# Side-chain swaps in a minibinder against a bacterial SH3 domain

The target was an SH3 domain-containing protein from Paracoccus tegillarcae: MRRAHVSALLALTIATGCAAGSGAVVKGAGSDDLLKLRGGPGLDQEIIIGLPDGARLTRQNCVTNNGKVWCWVFLTEKPSVSGYVSADYLAHR

The starting binder had 88 residues: MKKEFVKSAFKSLKKKVKKYKKKKLSKKELWQYLYAFRLFLEDIIEDKEARKVAIKELEKMIKEFKKKGIDKEIISVLEFTLKRYKKA

Backbone model:
């Protein structure tokens, strides 16, 4: 668990596209709503679930769609729950 | 996982949605419950008997919620879950 985030570096690393992925935490989704995990990279894509602030994710590849960055992620503690989220709401860990 | 436990979880979700529509539960509270509910369903997906019950409950709930005009985003979560369960 701890080791996956830290490799050898102190702090934040924006990891891209590796099997271990990079640790991320949902931040700034707001009081009204949760960050939507989706089946594809866009607001028009089906919703898998809403992720609350503090949810721990492992981030993998990201794509840009219509000027917005969407990253494939999975719940670190439950990897079968996976999909795309807007990168705007991810904090580095 | 017991069949009765699965049915109870769906009954509870239905009660939460009812409270939400009556403005006795906030949107955030409903979605936090929906998150826990979805993780529960993820935990039991490999239990064939629980899965069969959950599929029937999902189909029933989706039909009822569509008829009642429940939020499309909530229905999307249920429909994704049903598709995942049917592929298991």
């Amino acid at each position: 668990m701890r080791r996956a985030h830290v490799s050898a570096l102190l702090a934040l690393t924006i990891a891209t596209g590796c099997a271990a992925g990079s640790g991320a935490v949902v931040k700034g989704a707001g009081s009204d709503d949760l960050l939507k995990l989706r089946g594809g990279p866009g607001l028009d894509q089906e919703i898998i679930i809403g992720l609350p602030d503090g949810a721990r994710l492992t981030r993998q590849n990201c794509v840009t769609n219509n000027g917005k960055v969407w990253c494939w992620v999975f719940l670190t503690e439950k990897p079968s729950v996976s999909g795309y989220v807007s990168a705007d709401y991810l904090a580095h860990r | 996982m017991k069949k009765e436990f699965v049915k109870s979880a769906f009954k509870s979700l239905k009660k939460k949605v009812k409270k939400y529509k009556k403005k006795k539960l906030s949107k955030k509270e409903l979605w936090q419950y929906l998150y826990a509910f979805r993780l529960f369903l993820e935990d039991i997906i490999e239990d064939k008997e629980a899965r069969k019950v959950a599929i029937k409950e999902l189909e029933k709930m989706i039909k009822e919620f569509k008829k009642k005009g429940i939020d499309k985003e909530i229905i999307s979560v249920l429909e994704f879950t049903l598709k995942r369960y049917k592929k298991a």

The site combined strand residues, including the target's K36, I48, I49, L51 and L75, with loop residues such as L34, E46, I47, K78, S80 and V81. The binder faced it with helices 2 and 4.

All structures here were modelled, so every effect on binding is a prediction. Each trial altered the parent sequence, the best design up to that point.

## L39->V and F80->L

Swapping L39->V and F80->L brought a large predicted loss. The binder's L39, in helix 2, had packed on target K78, and its F80, in helix 4, on target E46 and I48. The variant could not be placed reliably. Both side chains had shrunk, perhaps losing reach, but their effects could not be separated.

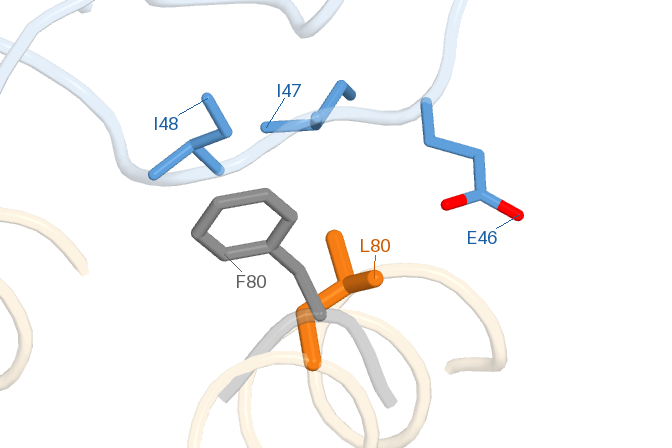
F80->L beside target E46, I47 and I48, with the old side chain gray, the new one orange and target residues blue. Each close-up shows one of several predicted models, with close polar atoms joined by dashes; the text goes by what most predictions agree on, which may be fewer bonds.

## E42->Y

With E42->Y in helix 2, the modelled interface deteriorated sharply. Glutamate had packed against target K78 and V81 and hydrogen-bonded to target S80. No dependable pose emerged with tyrosine, whose bulky, neutral ring probably could not reproduce that arrangement.

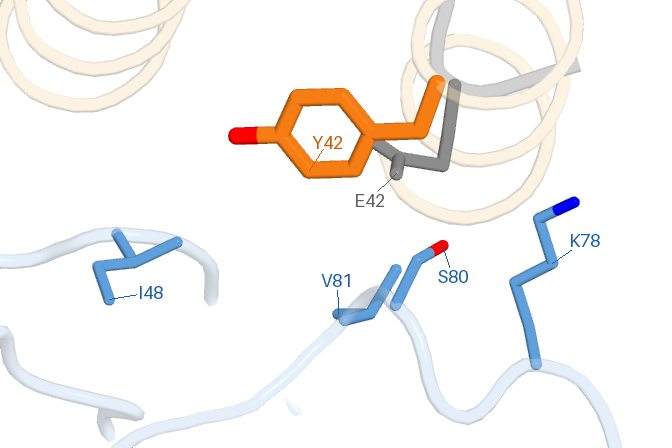
E42->Y with target I48, K78, S80 and V81.

## F80->Y

F80->Y left predicted binding essentially unchanged. The ring still lay against target E46 and I48, so the added hydroxyl seemed tolerated. Binder K28 gained a hydrogen bond to the backbone of target G30, but the swap was not kept.

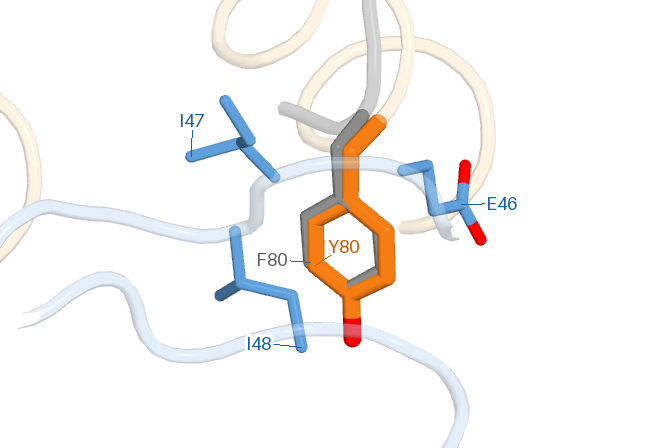
F80->Y with target E46, I47 and I48.

## W31->A

The W31->A variant was predicted to bind far worse. This helix 2 tryptophan had covered target L34, K36 and G50, and without it the binder's placement became uncertain. A methyl group presumably buried too little of that surface.

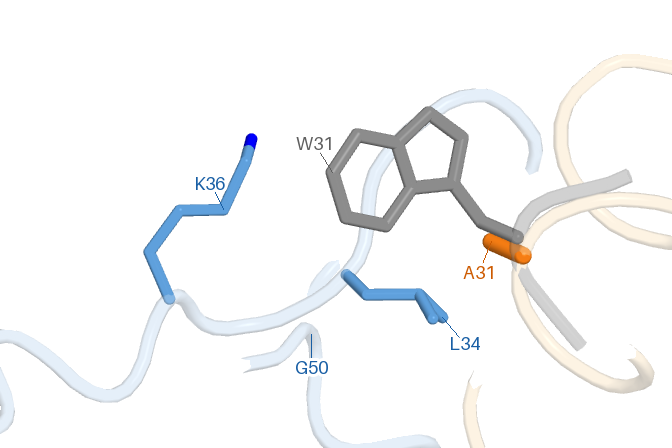
W31->A with target L34, K36 and G50.

## D43->K and E73->D

Together, D43->K and E73->D reduced predicted binding. In helix 2, D43 had formed a salt bridge with target K78, whereas lysine, carrying the same charge as K78, made no lasting contact. Binder L39 also lost its hold on K78.

In helix 4, E73 had paired with target K36 and packed on I47, though close to the like-charged D33. The shorter aspartate only grazed K36 and I47. Either swap could have contributed.

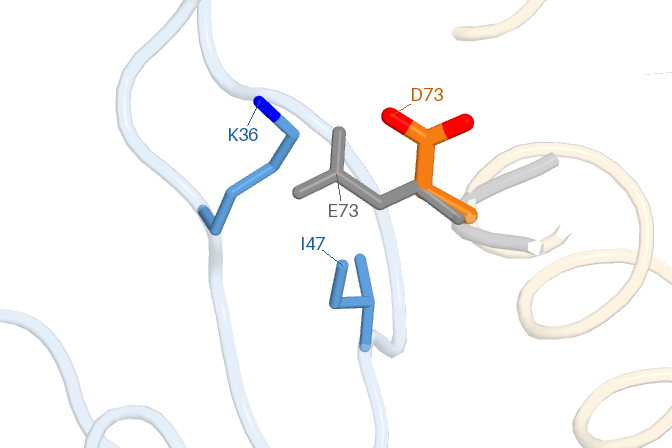
E73->D with target K36 and I47.

## F80->H and K83->R

F80->H with K83->R gave a predicted gain, and both entered the parent sequence. In helix 4, histidine kept the packing on target E46 and I48, and arginine kept the salt bridge to E46. Binder K28 and Q32 also came to rest on target L34. A polar ring and a guanidinium group may suit the acidic E46, but neither swap could be credited alone.

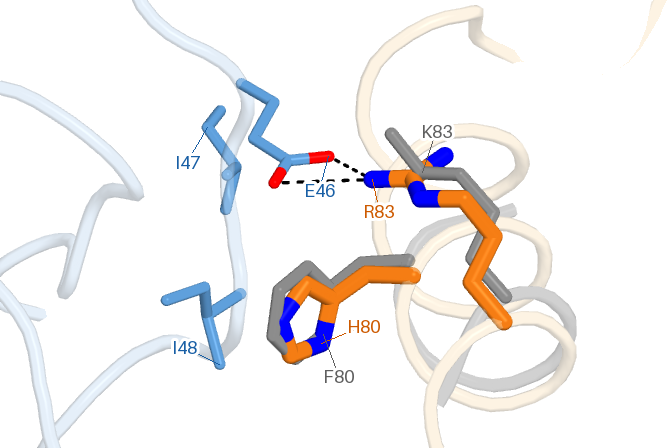
F80->H and K83->R with target E46, I47 and I48.

## S76->Y

S76->Y was expected to reduce affinity greatly. The helix 4 serine had hydrogen-bonded to the backbone of target I47, while tyrosine hardly met that residue. Its hydroxyl, at the far end of a ring, was probably too distant from the helix to stand in for serine's.

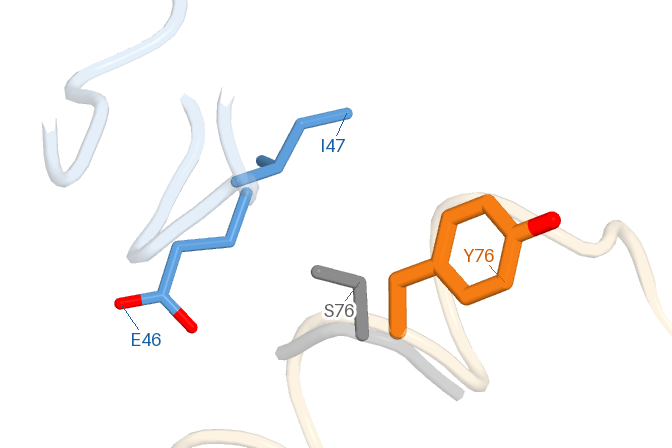
S76->Y with target E46 and I47.

## K28->N and Y35->G

Predicted binding fell steeply with K28->N and Y35->G, both in helix 2. K28 had hydrogen-bonded to the backbone of target G30 and packed on target S31 and L34, and Y35 had covered target I49, L51 and P52. The model found no convincing pose. Asparagine has less reach, and glycine removes the ring and destabilizes helices, so both were plausible causes.

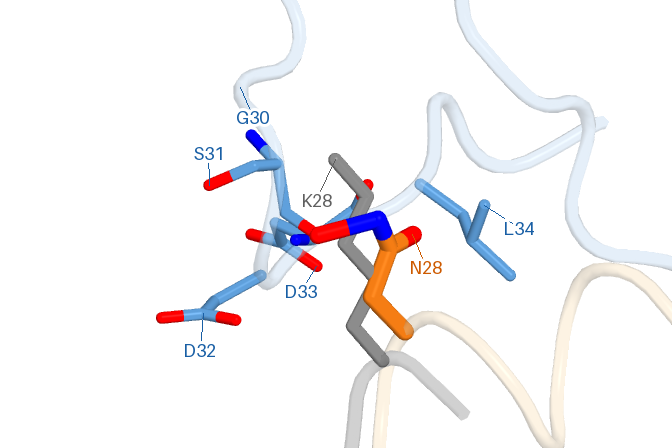
K28->N with target G30, S31, D32, D33 and L34.

## W31->Q and L34->P

Combining W31->Q with L34->P in helix 2 produced a large predicted loss. W31 had contacted target L34, K36, I47 and G50, while the binder's own L34 had touched target I49. The resulting complex was poorly defined. Glutamine lacks a broad aromatic face, and proline may have distorted the helix.

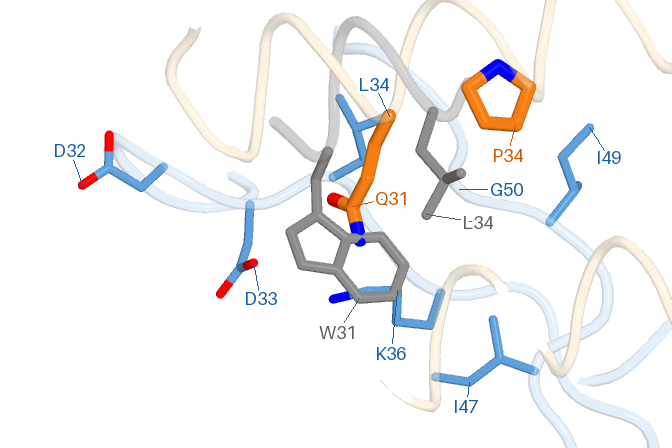
W31->Q and L34->P with target D32, D33, L34, K36, I47, I49 and G50.

## E42->P and S76->Y

The design carrying E42->P and S76->Y was predicted to bind much worse. It gave up the side chains that had hydrogen-bonded to target S80 and the backbone of target I47, and it had no reliable placement. S76->Y had already been very costly alone, so proline's share was unknown.

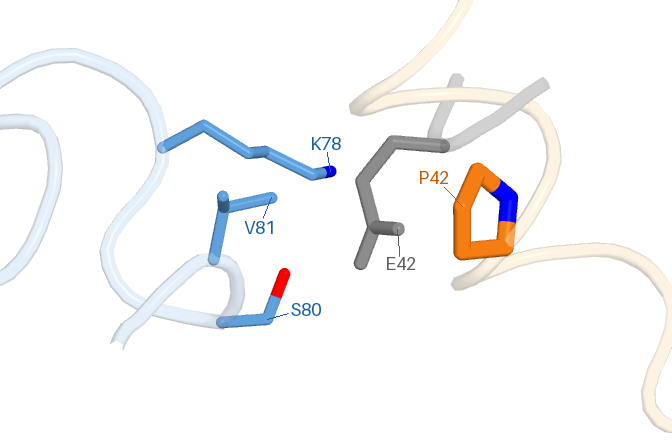
E42->P with target K78, S80 and V81.

## E42->A and D43->S

After E42->A and D43->S, the modelled interface deteriorated severely. These neighbouring acids had engaged target K78, with E42 also reaching S80 and V81. The variant's position on the target was uncertain, perhaps because the short, neutral replacements left K78 without a charge partner.

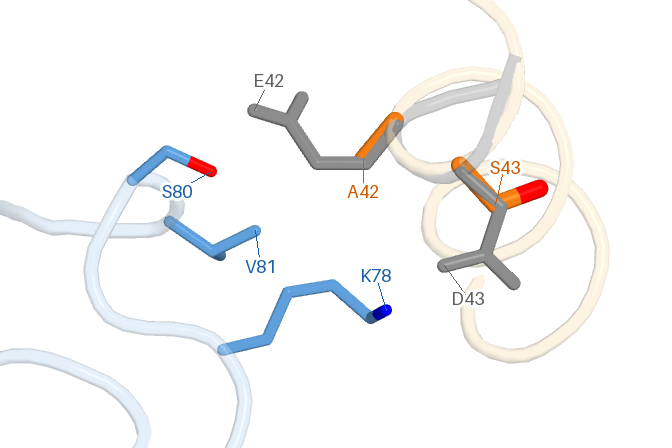
E42->A and D43->S, laid onto the earlier design's pose, with target K78, S80 and V81.

## E73->W

E73->W was expected to reduce affinity, and did so in the model. In this parent sequence E73 simply packed on target I47, and tryptophan held no persistent contact. Binder L34 also left target I49, although binder W31 and Y35 picked up contacts. Extra hydrophobic bulk apparently found nothing useful to cover here.

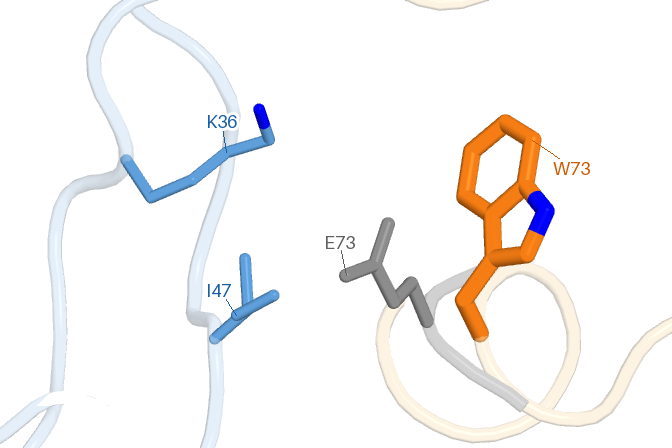
E73->W with target K36 and I47.

## W31->F

Predicted binding was about the same with W31->F, which was not retained. Phenylalanine kept the packing on target K36 but not on target L34, I47 or G50, while binder Y35 gained contact with target L75. Set beside the alanine result, this suggested that an aromatic ring mattered more than tryptophan's full footprint.

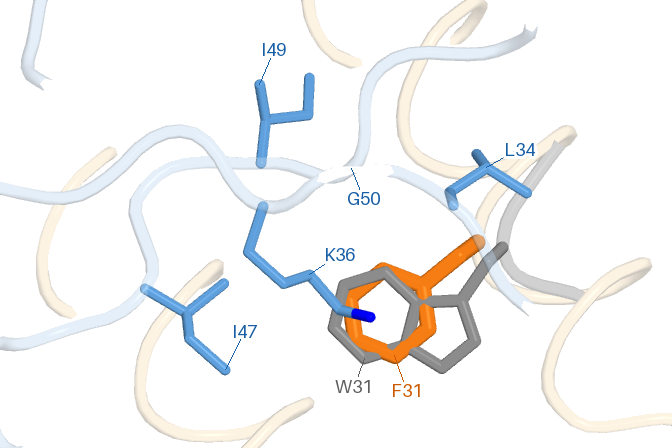
W31->F with target L34, K36, I47, I49 and G50.

## K15->E and Q32->E

The modelled interface improved with K15->E and Q32->E, and both were carried forward. Position 15, in helix 1, had no regular target contact before or after. Binder position 32, in helix 2, packed on target L34 with either side chain. The contacts did not explain the gain, though lowering the lysine-rich binder's positive charge may have helped.

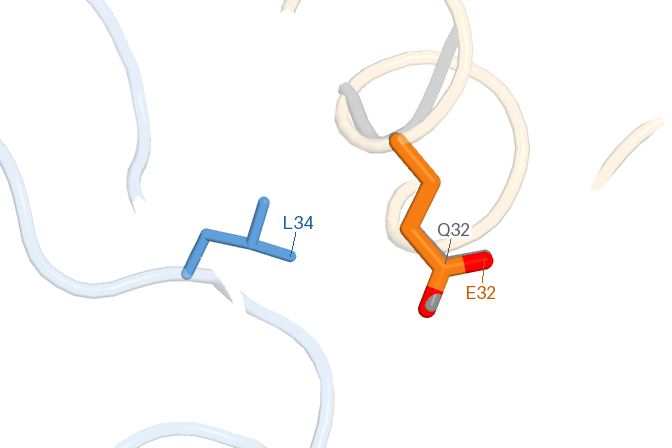
Q32->E with target L34.

## E42->S

E42->S led to a predicted loss. Serine only brushed target K78, S80 and V81, where glutamate had packed and hydrogen-bonded. Since the larger tyrosine had also fared poorly, the position seemed to depend on glutamate's combination of length, flexibility and a carboxylate.

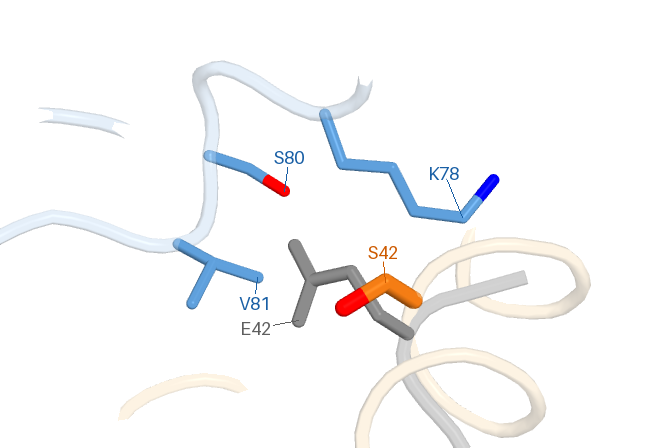
E42->S with target K78, S80 and V81.

## Y35->I and E42->L

Y35->I with E42->L was expected to reduce affinity sharply. Y35 had spread over target I49, L51, P52 and L75, and E42 had engaged target K78, S80 and V81. No trustworthy pose remained. Isoleucine lacks a flat ring and leucine's side chain cannot hydrogen-bond, so either might have been responsible.

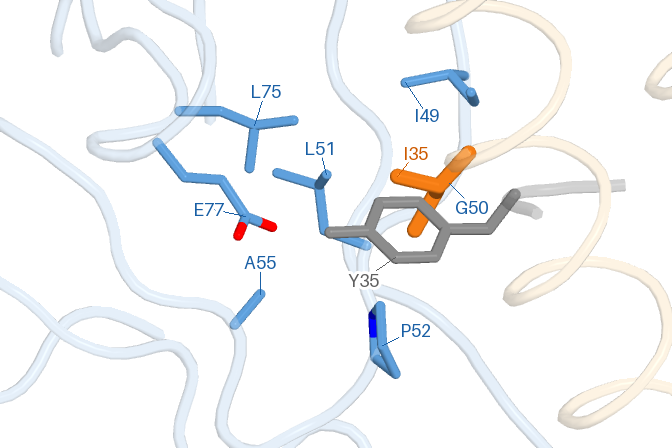
Y35->I with target I49, G50, L51, P52, A55, L75 and E77.

## R38->A

The R38->A variant was predicted to bind better and became the parent sequence. Alanine in helix 2 still packed on target I49, and binder H80 gained a hydrogen bond to target E46. Removing a long, charged side chain from a nonpolar patch may have let the helices settle more comfortably.

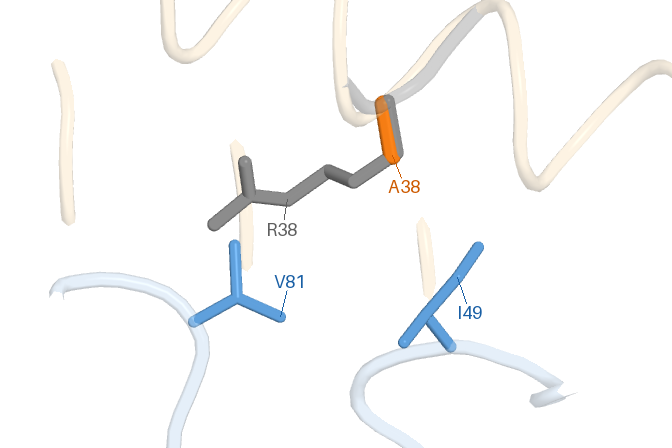
R38->A with target I49 and V81.

## E73->D

On its own, E73->D made no appreciable difference to predicted binding and was not adopted. Aspartate packed on target I47 as glutamate had. This pointed toward D43->K as the cause of the earlier paired loss, but only tentatively, because E73 had formed a salt bridge with target K36 in that earlier parent sequence.

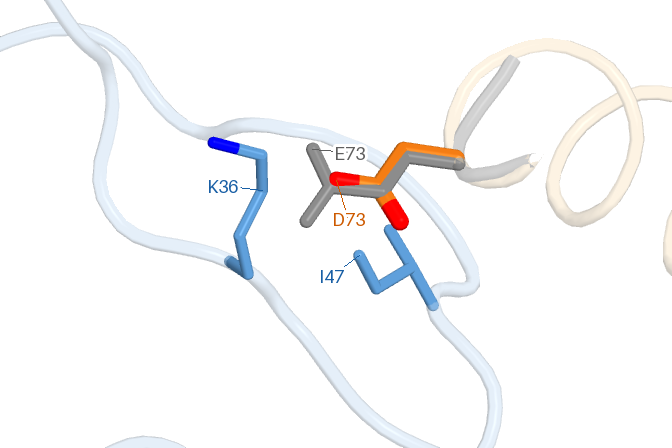
E73->D with target K36 and I47.

## What the predictions favor

The best design carried K15->E, Q32->E, R38->A, F80->H and K83->R. It had a confidently modelled interface and was predicted to bind far better than the start.

Its sequence was: MKKEFVKSAFKSLKEKVKKYKKKKLSKKELWEYLYAFALFLEDIIEDKEARKVAIKELEKMIKEFKKKGIDKEIISVLEHTLRRYKKA

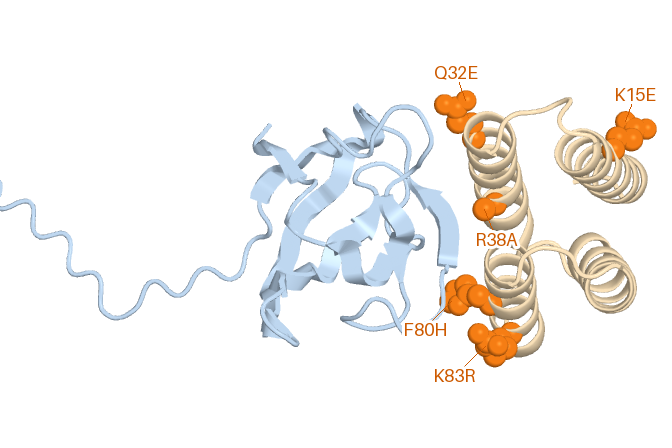
The final complex, with the target pale blue, the binder pale orange and side chains that differ from the start as orange spheres.

On helix 2, the predictions favor an aromatic ring at binder position 31, against target K36, and a small residue at 38, over target I49. They favor glutamate at 42 for target K78, S80 and V81, probably supported by D43's salt bridge to K78. Binder Y35, covering the hydrophobic patch around target I49 and L51, also appears worth keeping, as do K28 and L39, although these were changed only in pairs.

On helix 4, they favor serine at 76 for the backbone of target I47, and either acid at 73. A ring at 80 and a basic residue at 83 suit the surface around target E46, with histidine and arginine the best pair tried.

The predictions argue against removing the ring at 31, replacing E42, or putting bulky aromatics at 73 or 76. Less firmly, they discourage a positive charge facing target K78, and proline or glycine within helix 2.